User: The target is a site-specific DNA-methyltransferase (adenine-specific).

Target sequence: MVTAQGELRFLGGIMDKLWKIADAMKRAAERDSHAGLYAEREDLASEISRYESWEDEGQRYGEPKPERPTLKSVNDALKFHGYKWNARSGEVVKA

Starting antibody Fv, with heavy (HC) and light (LC) chains each numbered sequentially: VH: QVQLLQSGAELVRPGASVTLSCKASGYNFTKSSVHWVKQTPVRGLDWIGAFYLGIDSPASNQKVKGRAILTADKSSSTAYMELRSLTSEDSAVYYCTRFIYDPEEDVWGTGTTVTVSS VL: DVLMTQTPLSLPVSLGGQASISCRSSQSVVDSDGTNELEWYLQKPGQSPKLLIYKGSNRLSGVPDRFSGSGSGTDFTLKISRVETEDLGVYYCFQALHEPFTFGGGTKLEIK

In silico complex, binder last:
């Protein structure tokens, strides 16, 4: 199978959902030219990546567990900027 | 007009693999998701998973029950579902769909029948 | 996984009669903004499913007002008044809040 993007990924827990939301936030921020939402998306992606790196490597070196974003914290940040996540469509839309 | 055109019927043997395609036209494929739904007479409709288009996220393909692989090709506006290690329970009609925030704009494909027989 | 229990499985009705279909979810399908992410579909033989009702009670454009969705949280009802032959088929409820998204088992609407 040859694709422009795409990789095997298991139906997952919260981390898969958080990545989907981060991707949707970027699309919405670009669509609406919304710098605040873009910054929020960059923060979320960084937090997810830091947590995933800790799981993969940081535990082995005894590093403290980083805080993981929650769906509540993401929904609150979206609401602050006047947005919401819609699971059905996989989109971030103006509230 | 917005369409999801699905590949033709498949007759396959147990243990084989099949790849179903879903070609989108009439909308911006790269800013949406494609969902897959299985239908059998006994179990009715069963949501398999979705492939979300995006350029900055890790590749986000959902795997249903360990044997389905969801992918997409942006250049051809085509979504794919590969089913591996087929059994008779995989005999079904498979739909691709576009779900967006405004459900008035949803689109369903015409369905692909997969028959797994020895 | 959210289980969607749909009753009855088969629903015979007279033309011009009324039908009522129940859908119960094992978890709340209320989103963070208070909306119900619950949908009703009709599938006629040989066709793809068609959305009738979204967010529990909103009719899609072109759906007759004799179709009515109600309920909230975990308990939802689809009512069809003045049933016509074009209404026959299998009805499914669907929750689109919790992945994996799930359908009810279906209700076959048929003429007595």
């Amino acid at each position: 199978m040859v694709t422009a993007q795409g990789e095997l990924r298991f139906l997952g827990g919260i981390m898969d959902k958080l990545w989907k939301i981060a991707d949707a936030m970027k699309r919405a921020a670009e669509r609406d030219s919304h710098a605040g939402l873009y910054a929020e998306r960059e923060d979320l992606a960084s937090e997810i990546s830091r947590y995933e790196s800790w799981e993969d490597e940081g535990q082995r070196y005894g590093e403290p567990k980083p805080e993981r974003p929650t769906l509540k914290s993401v929904n609150d940040a979206l609401k602050f900027h006047g947005y919401k996540w819609n699971a059905r469509s996989g989109e971030v839309v103006k509230a | 007009q917005v369409q999801l055109l699905q590949s033709g019927a498949e007759l396959v043997r147990p243990g084989a693999s099949v790849t179903l395609s879903c070609k989108a036209s009439g909308y911006n494929f790269t800013k949406s998701s494609v969902h897959w739904v299985k239908q059998t007479p006994v179990r009715g409709l069963d949501w398999i998973g979705a492939f979300y288009l995006g350029i900055d996220s890790p590749a986000s393909n959902q795997k249903v029950k360990g044997r389905a692989i969801l992918t997409a090709d942006k250049s051809s506006s085509t979504a794919y579902m590969e089913l591996r290690s087929l059994t008779s329970e995989d005999s079904a009609v498979y739909y691709c769909t576009r779900f967006i925030y405004d459900p008035e704009e949803d689109v369903w494909g015409t369905g692909t029948t997969v028959t797994v027989s020895s | 996984d959210v289980l969607m229990t749909q009753t009855p499985l088969s629903l015979p009705v007279s033309l011009g009669g009324q039908a009522s279909i129940s859908c119960r979810s094992s978890q709340s399908v209320v989103d963070s903004d208070g909306t119900n992410e619950l949908e009703w579909y009709l599938q006629k033989p040989g066709q793809s499913p068609k959305l009738l009702i979204y967010k529990g009670s909103n009719r899609l454009s072109g759906v007759p007002d004799r179709f009515s969705g109600s309920g909230s949280g975990t308990d939802f009802t689809l009512k069809i008044s003045r049933v016509e032959t074009e209404d026959l088929g299998v009805y499914y409820c669907f929750q689109a809040l919790h992945e994996p998204f799930t359908f009810g088992g279906g209700t076959k609407l048929e003429i007595k």

Expert: Every structure and outcome here is predicted, and none is measured.

User: The first mutant has arginine in place of HC Gly54, glutamate in place of HC Ile100 and tyrosine in place of LC Glu37. Gly54 in CDR-H2 grazes target Asp23 and Arg27, the Ile100 backbone in CDR-H3 hydrogen-bonds to target Arg88, and Glu37 in CDR-L1 hydrogen-bonds to target Asn86. Might it bind more poorly?

Expert: Yes, much poorer binding is expected. No reliable pose emerges to explain why, and the starting design remains the reference.

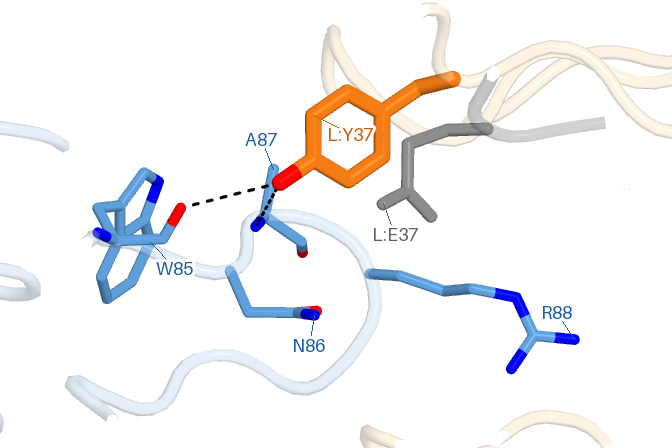
Tyrosine (orange) in place of LC Glu37 (gray), with target Trp85 to Arg88 in blue. The close-ups each come from a single predicted structure, whose polar contacts are dashed; the text goes by what most predictions agree on, which may be fewer bonds.

User: HC Asp56 in CDR-H2 forms a salt bridge with target Lys26, while HC Pro58 and Glu104 make no lasting contact. Does glycine in place of Asp56, with alanine in place of Pro58 and aspartate in place of Glu104, improve or worsen binding?

Expert: It worsens predicted binding. The pose is uncertain, but glycine cannot keep the salt bridge and may loosen the loop.

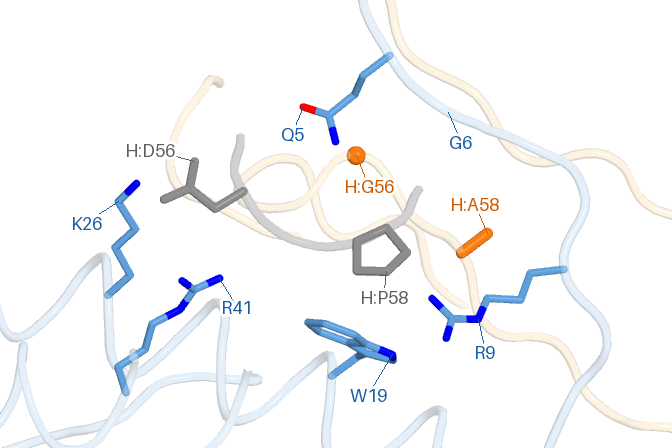
HC Gly56 and Ala58 overlaid on the reference pose, with target Trp19, Lys26 and Arg41.

User: HC His35 brushes target Arg88, which pairs with LC Glu39. HC Tyr101 lies against target Lys84, Asn86 and Val93, hydrogen-bonding to the lysine. Do tryptophan in place of His35, asparagine in place of Tyr101 and alanine in place of Glu39 disrupt association?

Expert: Yes, modelled association is severely disrupted, with no dependable pose. Losing both an aromatic surface and a salt bridge is a plausible cause.

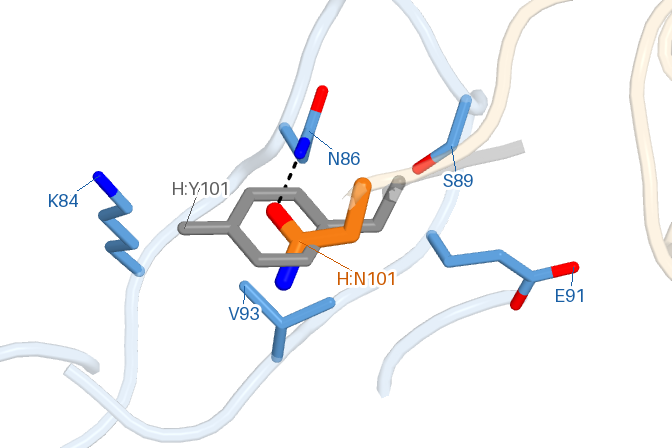
Asparagine in place of HC Tyr101, with target Lys84, Asn86 and Val93.

User: What is the net effect of just arginine in place of HC Gly54, near target Arg27, and tyrosine in place of LC Glu37, the partner of target Asn86?

Expert: A large net loss is predicted, again without a clear pose. The first mutant's loss therefore does not require HC Glu100.

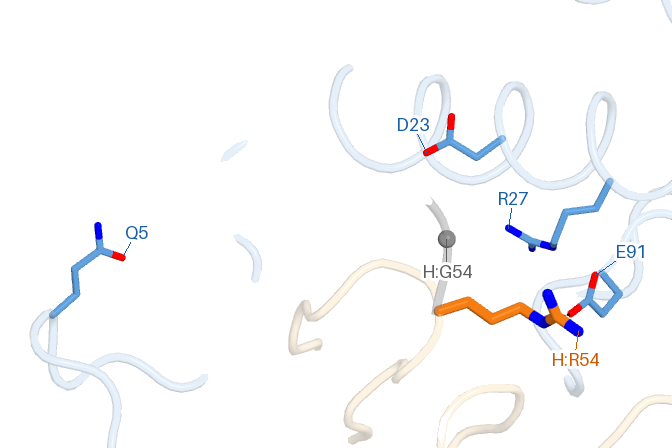
Arginine in place of HC Gly54, with target Asp23, Arg27 and Glu91.

User: HC Phe51 rests on target Gly6, HC Pro103 skims target Arg88, and LC Ser32 has no regular partner. Do leucine in place of Phe51, serine in place of Pro103 and aspartate in place of Ser32 weaken or strengthen the grip?

Expert: They weaken the predicted grip. The new contacts are unresolved, though removing proline might make CDR-H3 less rigid.

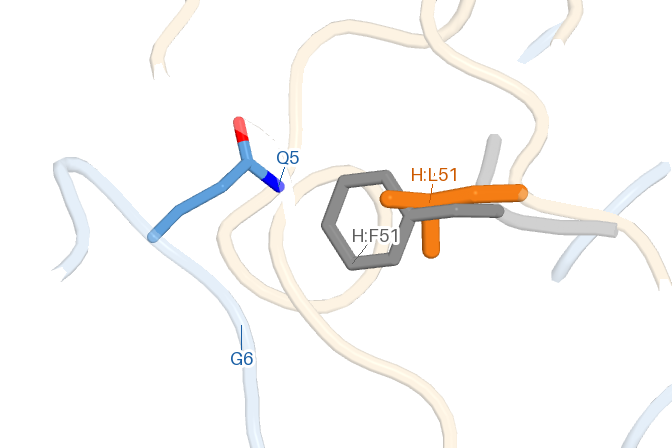
Leucine in place of HC Phe51, overlaid on the reference pose, with target Gln5 and Gly6.

User: Take arginine in place of HC Gly54, beside target Asp23 and Arg27, with glutamate in place of HC Ile100, whose backbone holds target Arg88. Might this pair bind more poorly?

Expert: Yes, far poorer binding is expected, with no trustworthy pose. All three Arg54 mutants so far fare badly, perhaps through repulsion from target Arg27 in this setting, but none tests arginine alone.

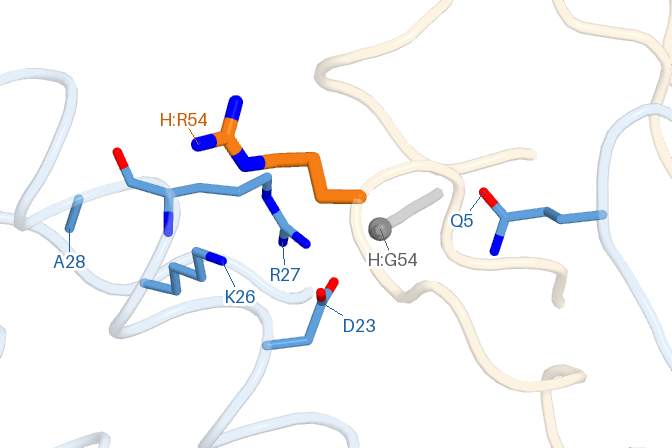
Arginine in place of HC Gly54, overlaid on the reference pose, with target Asp23, Lys26 and Arg27.

User: HC Asp56 and Asp106 form salt bridges with target Lys26 and Arg88, respectively. Do glycine in place of Asp56, glutamate in place of Asp106 and valine in place of the unengaged LC Ser32 improve or worsen binding?

Expert: They worsen computed binding and leave the pose unsettled. Glycine removes one charge pair, and the longer glutamate may fit the other less well.

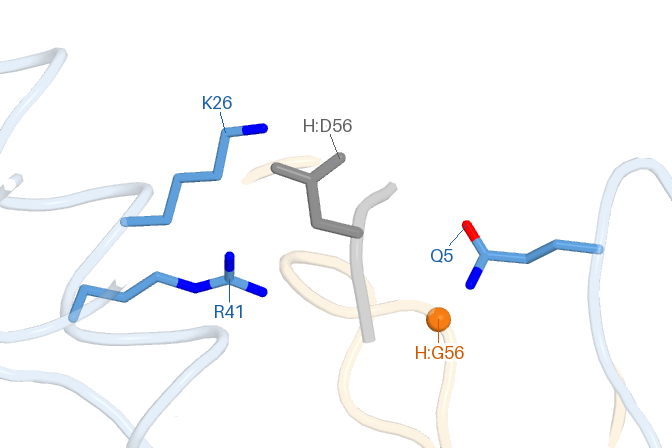
Glycine in place of HC Asp56, overlaid on the reference pose, with target Gln5, Lys26 and Arg41.

User: In CDR-H2, HC Phe51 contacts target Gly6, and HC Gly54 hardly reaches the target helix. Do serine in place of Phe51 and tyrosine in place of Gly54 disrupt association?

Expert: No, predicted association is promoted, and this becomes the reference. The pose shifts, leaving Ser51 without a stable contact. Tyr54 lies against target Ala24, Arg27 and Gly90 and hydrogen-bonds to that glycine's backbone. The ring probably fills space that was empty, although serine may contribute too.

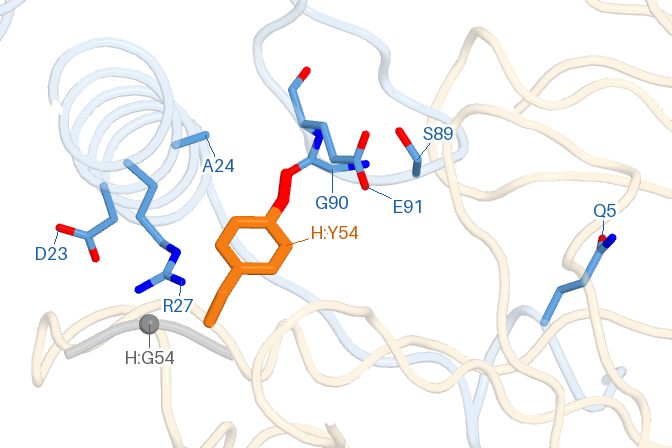
Tyrosine in place of HC Gly54, with target Ala24, Arg27 and Gly90.

User: In CDR-L3, LC Ala96 touches target Arg88 and shares a backbone hydrogen bond with it, while LC Phe101 covers target Ala87 and Arg88. What is the net effect of methionine in place of Ala96 and glutamate in place of Phe101?

Expert: A large net loss in predicted binding. No convincing pose appears, but methionine may crowd the target loop while glutamate strips away its nonpolar cover.

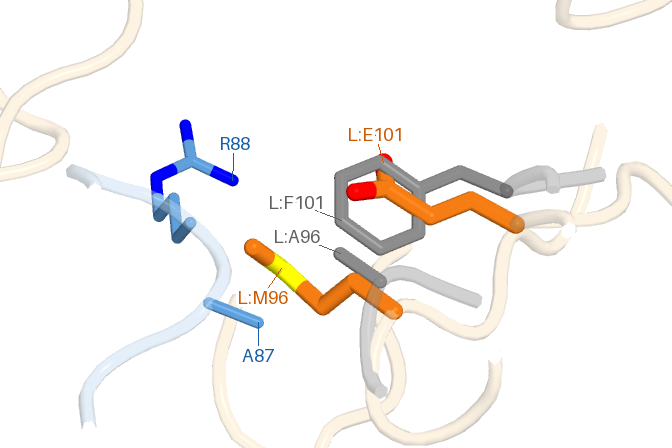
LC Met96 and Glu101 replacing alanine and phenylalanine, with target Ala87 and Arg88.

User: HC Ser33 in CDR-H1 hydrogen-bonds to the backbone of target Ser89, and LC Asp31 grazes target Trp85. Do tyrosine in place of Ser33 and tryptophan in place of Asp31 weaken or strengthen the grip?

Expert: They greatly weaken the modelled grip. The geometry is uncertain, but large rings may not fit where small polar groups approach the target.

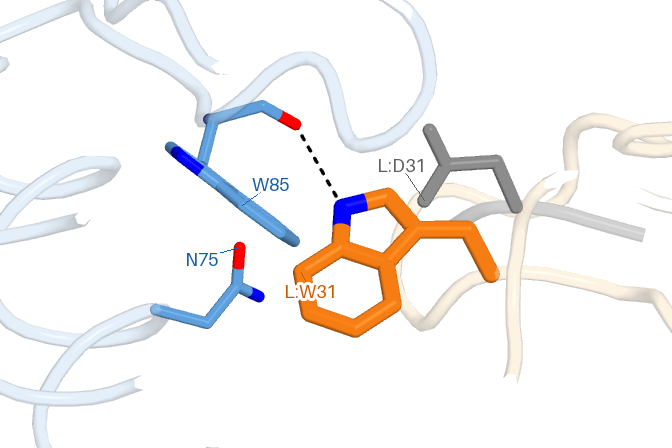
Tryptophan in place of LC Asp31, with target Asn75 and Trp85.

User: HC Lys31 in CDR-H1 sits near the similarly charged target Arg27, which HC Tyr54 also contacts. Might glutamate in place of Lys31, with arginine in place of Tyr54, give poorer binding?

Expert: No, better binding is expected, and both changes enter the reference. Glu31 lightly touches target Arg27, and Arg54 meets target Trp19. The backbones of HC Thr30 and Ile55 gain hydrogen bonds to target Arg27 and Asp23, respectively. Removing the lysine's positive charge plausibly eases repulsion and makes arginine acceptable at HC position 54.

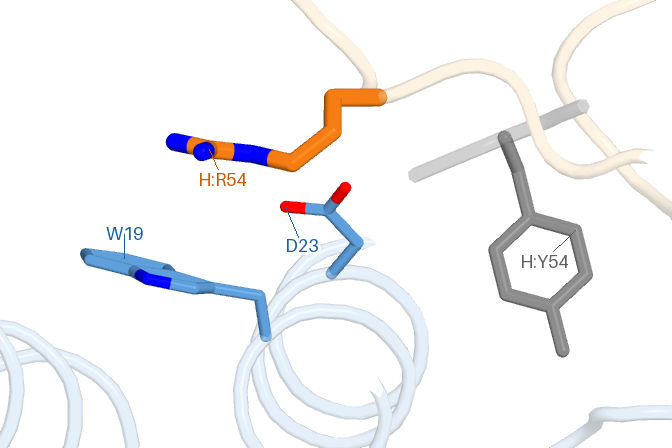
Arginine in place of HC Tyr54, with the old binder overlaid on the new pose beside target Trp19 and Asp23.

User: HC Ser51 has no firm contact, the HC Ile100 backbone binds target Arg88, and LC Glu37 binds target Asn86. Do phenylalanine in place of Ser51, glutamate in place of Ile100 and tyrosine in place of Glu37 improve or worsen binding?

Expert: They improve predicted binding, and all are carried forward. In a shifted pose, Phe51 stays unengaged, Tyr37 hydrogen-bonds to target Lys84, and Glu100 keeps the backbone bond despite nearby target Glu91. HC Glu31 gains a salt bridge with target Arg27, and HC Ser33 bonds to the backbone of target Arg88.

This design differs from the very first mutant only by HC Glu31. That one charge reversal apparently turns a poor combination into a favorable one.

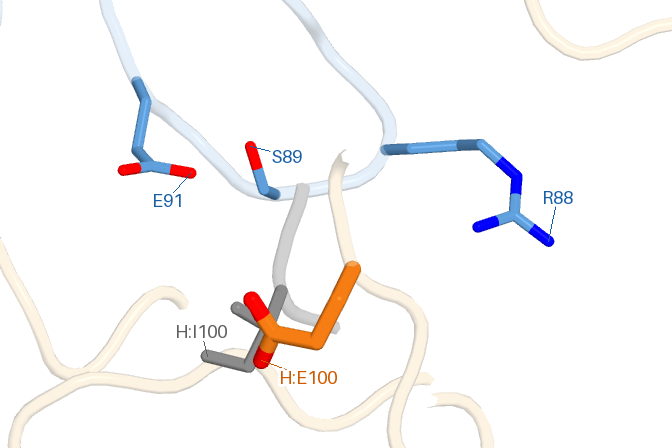
Glutamate in place of HC Ile100, with target Arg88, Ser89 and Glu91.

User: HC Phe99 rests against target Arg88. LC Asp33 forms a salt bridge with target Lys84, which LC Thr35 only brushes. Do leucine in place of Phe99, serine in place of Asp33 and aspartate in place of Thr35 disrupt association?

Expert: No, computed association is promoted, making this the reference. Leu99 still contacts target Arg88. Asp35 takes over the salt bridge and Ser33 hydrogen-bonds to target Lys84, while LC Tyr37 loses its bond there. This arrangement may suit the lysine better, though leucine's share cannot be separated.

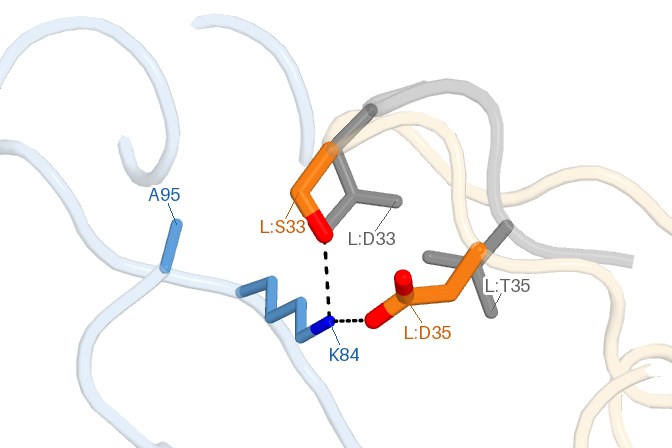
LC Ser33 and Asp35 replacing aspartate and threonine, with target Lys84 and Ala95.

User: HC Leu99 and Glu100 both contact target Arg88, with Glu100 also near target Glu91, and LC Tyr37 skims target Lys84 and Asn86. What is the net effect of phenylalanine in place of Leu99, glutamine in place of Glu100 and methionine in place of Tyr37?

Expert: A net loss is predicted. Both contacts with target Arg88 persist, the like-charge pairing disappears, and Met37 grazes target Asn86, so the contacts do not explain the loss.

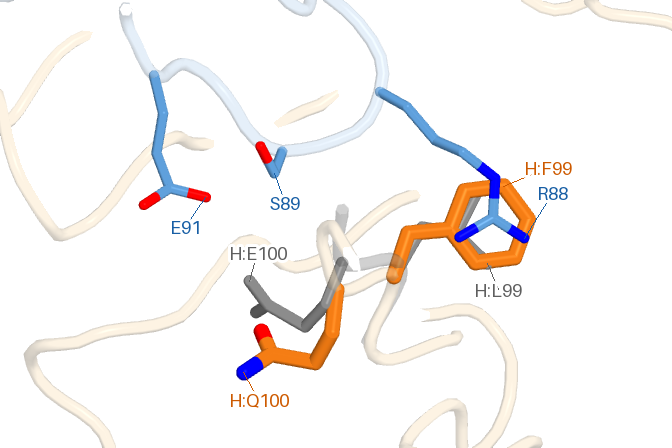
HC Phe99 and Gln100 replacing leucine and glutamate, with target Arg88, Ser89 and Glu91.

User: In CDR-H2, HC Ser57 leans on target Lys20, and the HC Pro58 backbone hydrogen-bonds to it. Do valine in place of Ser57 and isoleucine in place of Pro58 weaken or strengthen the grip?

Expert: They sharply weaken the predicted grip. Val57 still meets the lysine, but Ile58 disengages. HC Ser33 and His35 lose contacts with target Arg88, as does HC Tyr52 with target Trp85. Two branched residues may distort the loop and unsettle its neighbors.

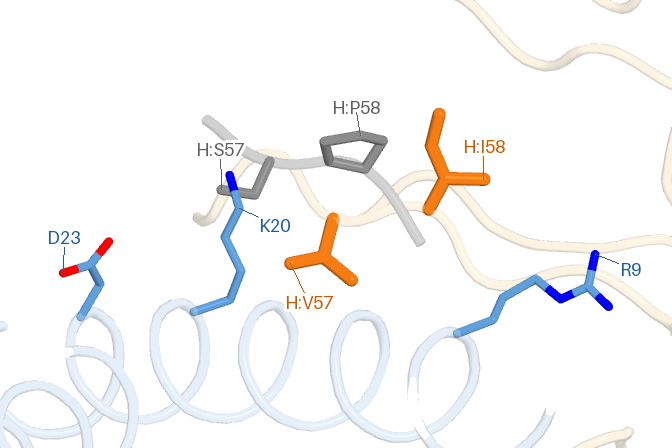
HC Val57 and Ile58 replacing serine and proline, with target Arg9, Lys20 and Asp23.

User: HC Arg54 now pairs with target Glu91 and hydrogen-bonds with target Arg27 and Ser89, while LC Tyr37 lightly touches target Lys84 and Asn86. Might tyrosine in place of Arg54 and glutamate in place of Tyr37 give poorer binding?

Expert: Yes, much poorer binding is expected. The pose is different, with Tyr54 against target Leu71, Asn75 and Trp85, and Glu37 against target Ser89. Both belong to an earlier reference, but the present one probably depends on arginine's polar network.

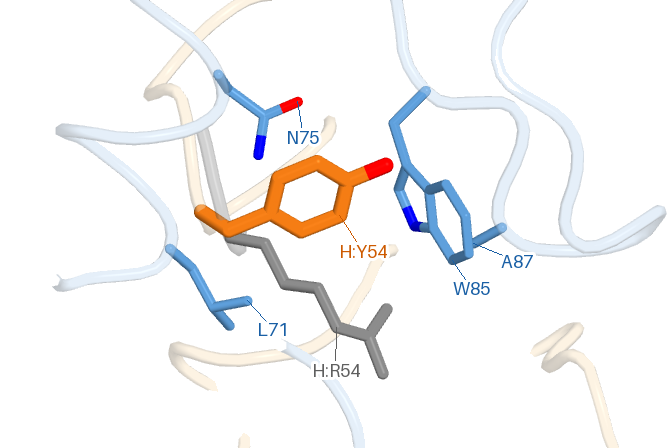
Tyrosine in place of HC Arg54, with the old binder overlaid on the new pose beside target Leu71, Asn75 and Trp85.

User: LC Asp35 pairs with target Lys84, LC Tyr37 brushes it, and LC Phe101 covers target Ala87 and Arg88. Do isoleucine in place of Asp35, methionine in place of Tyr37 and leucine in place of Phe101 improve or worsen binding?

Expert: Neither; the prediction looks neutral, so the reference stays. All three new side chains make only glancing contact. Gains elsewhere may compensate, including LC Ser32 against target Lys79 and a salt bridge from LC Glu99 to target Lys20.

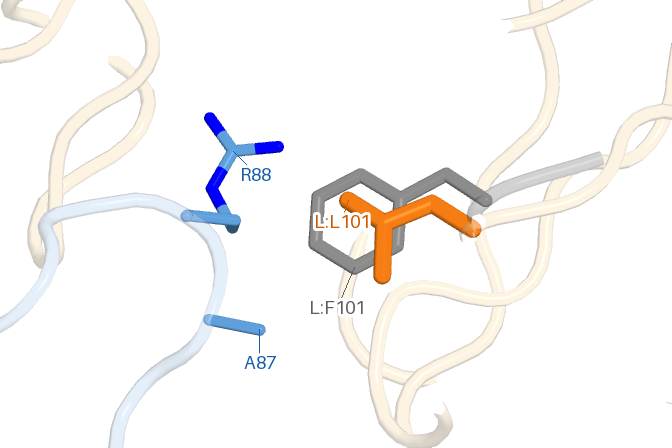
Leucine in place of LC Phe101, with target Ala87 and Arg88.

User: HC Ile55 nestles against target Lys20, Asp23 and Ala24, and HC Ala59 just reaches that lysine. Do methionine in place of Ile55 and tyrosine in place of Ala59 disrupt association?

Expert: Yes, modelled association is disrupted. The pose shifts, Met55 meets target Lys20, Trp85 and Gly90, and Tyr59 finds no lasting partner. HC Tyr52 and Arg54 lose their packing with target Ala87 and Arg27, respectively. Compact isoleucine may seat CDR-H2 better on the helix.

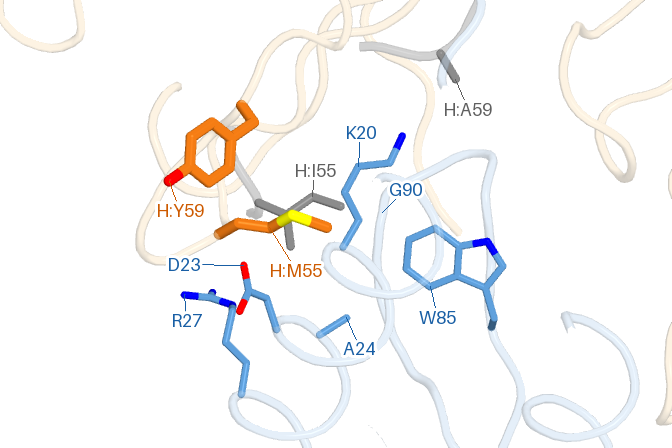
HC Met55 and Tyr59 replacing isoleucine and alanine, with target Lys20, Ala24, Trp85 and Gly90.

User: Which design is best overall, and what does this target want?

Expert: The best is the current reference, predicted to bind far better than the start. It carries HC Glu31, Arg54, Leu99 and Glu100, with LC Ser33, Asp35 and Tyr37.

Its sequence is: VH: QVQLLQSGAELVRPGASVTLSCKASGYNFTESSVHWVKQTPVRGLDWIGAFYLRIDSPASNQKVKGRAILTADKSSSTAYMELRSLTSEDSAVYYCTRLEYDPEEDVWGTGTTVTVSS VL: DVLMTQTPLSLPVSLGGQASISCRSSQSVVDSSGDNYLEWYLQKPGQSPKLLIYKGSNRLSGVPDRFSGSGSGTDFTLKISRVETEDLGVYYCFQALHEPFTFGGGTKLEIK

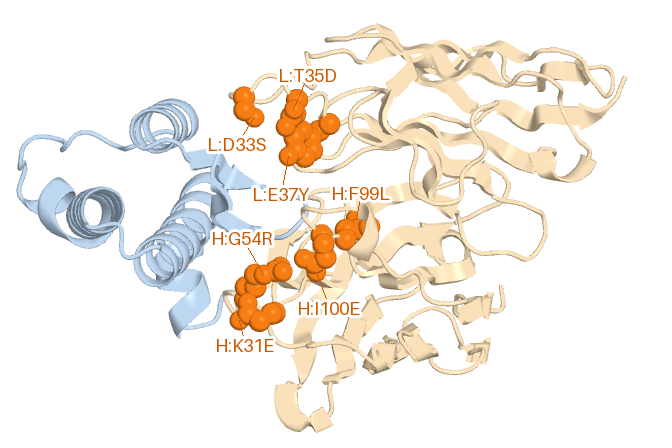
The final complex, with the target pale blue, the binder pale orange and side chains that differ from the start as orange spheres.

The predictions favor acidic partners for the target's basic residues. Target Arg88 is central, paired with HC Asp106 and LC Glu39 and enclosed by HC His35, Leu99 and Pro103 and LC Ala96 and Phe101. Target Lys84 takes acidic or small polar groups at LC 31, 33 and 35, beside the ring of HC Tyr101. Target Arg27 favors glutamate at HC 31, in whose presence HC Arg54 can pair with target Glu91. Aromatic HC Tyr52 and nonpolar HC Ile55 cover the helix around target Lys20.

The predictions disfavor combinations that put bulk at HC 33 or LC 96, replace HC Pro58, strip partners from target Arg88, or join HC Arg54 with HC Lys31. Because the changes come in groups, these preferences depend on the surrounding residues.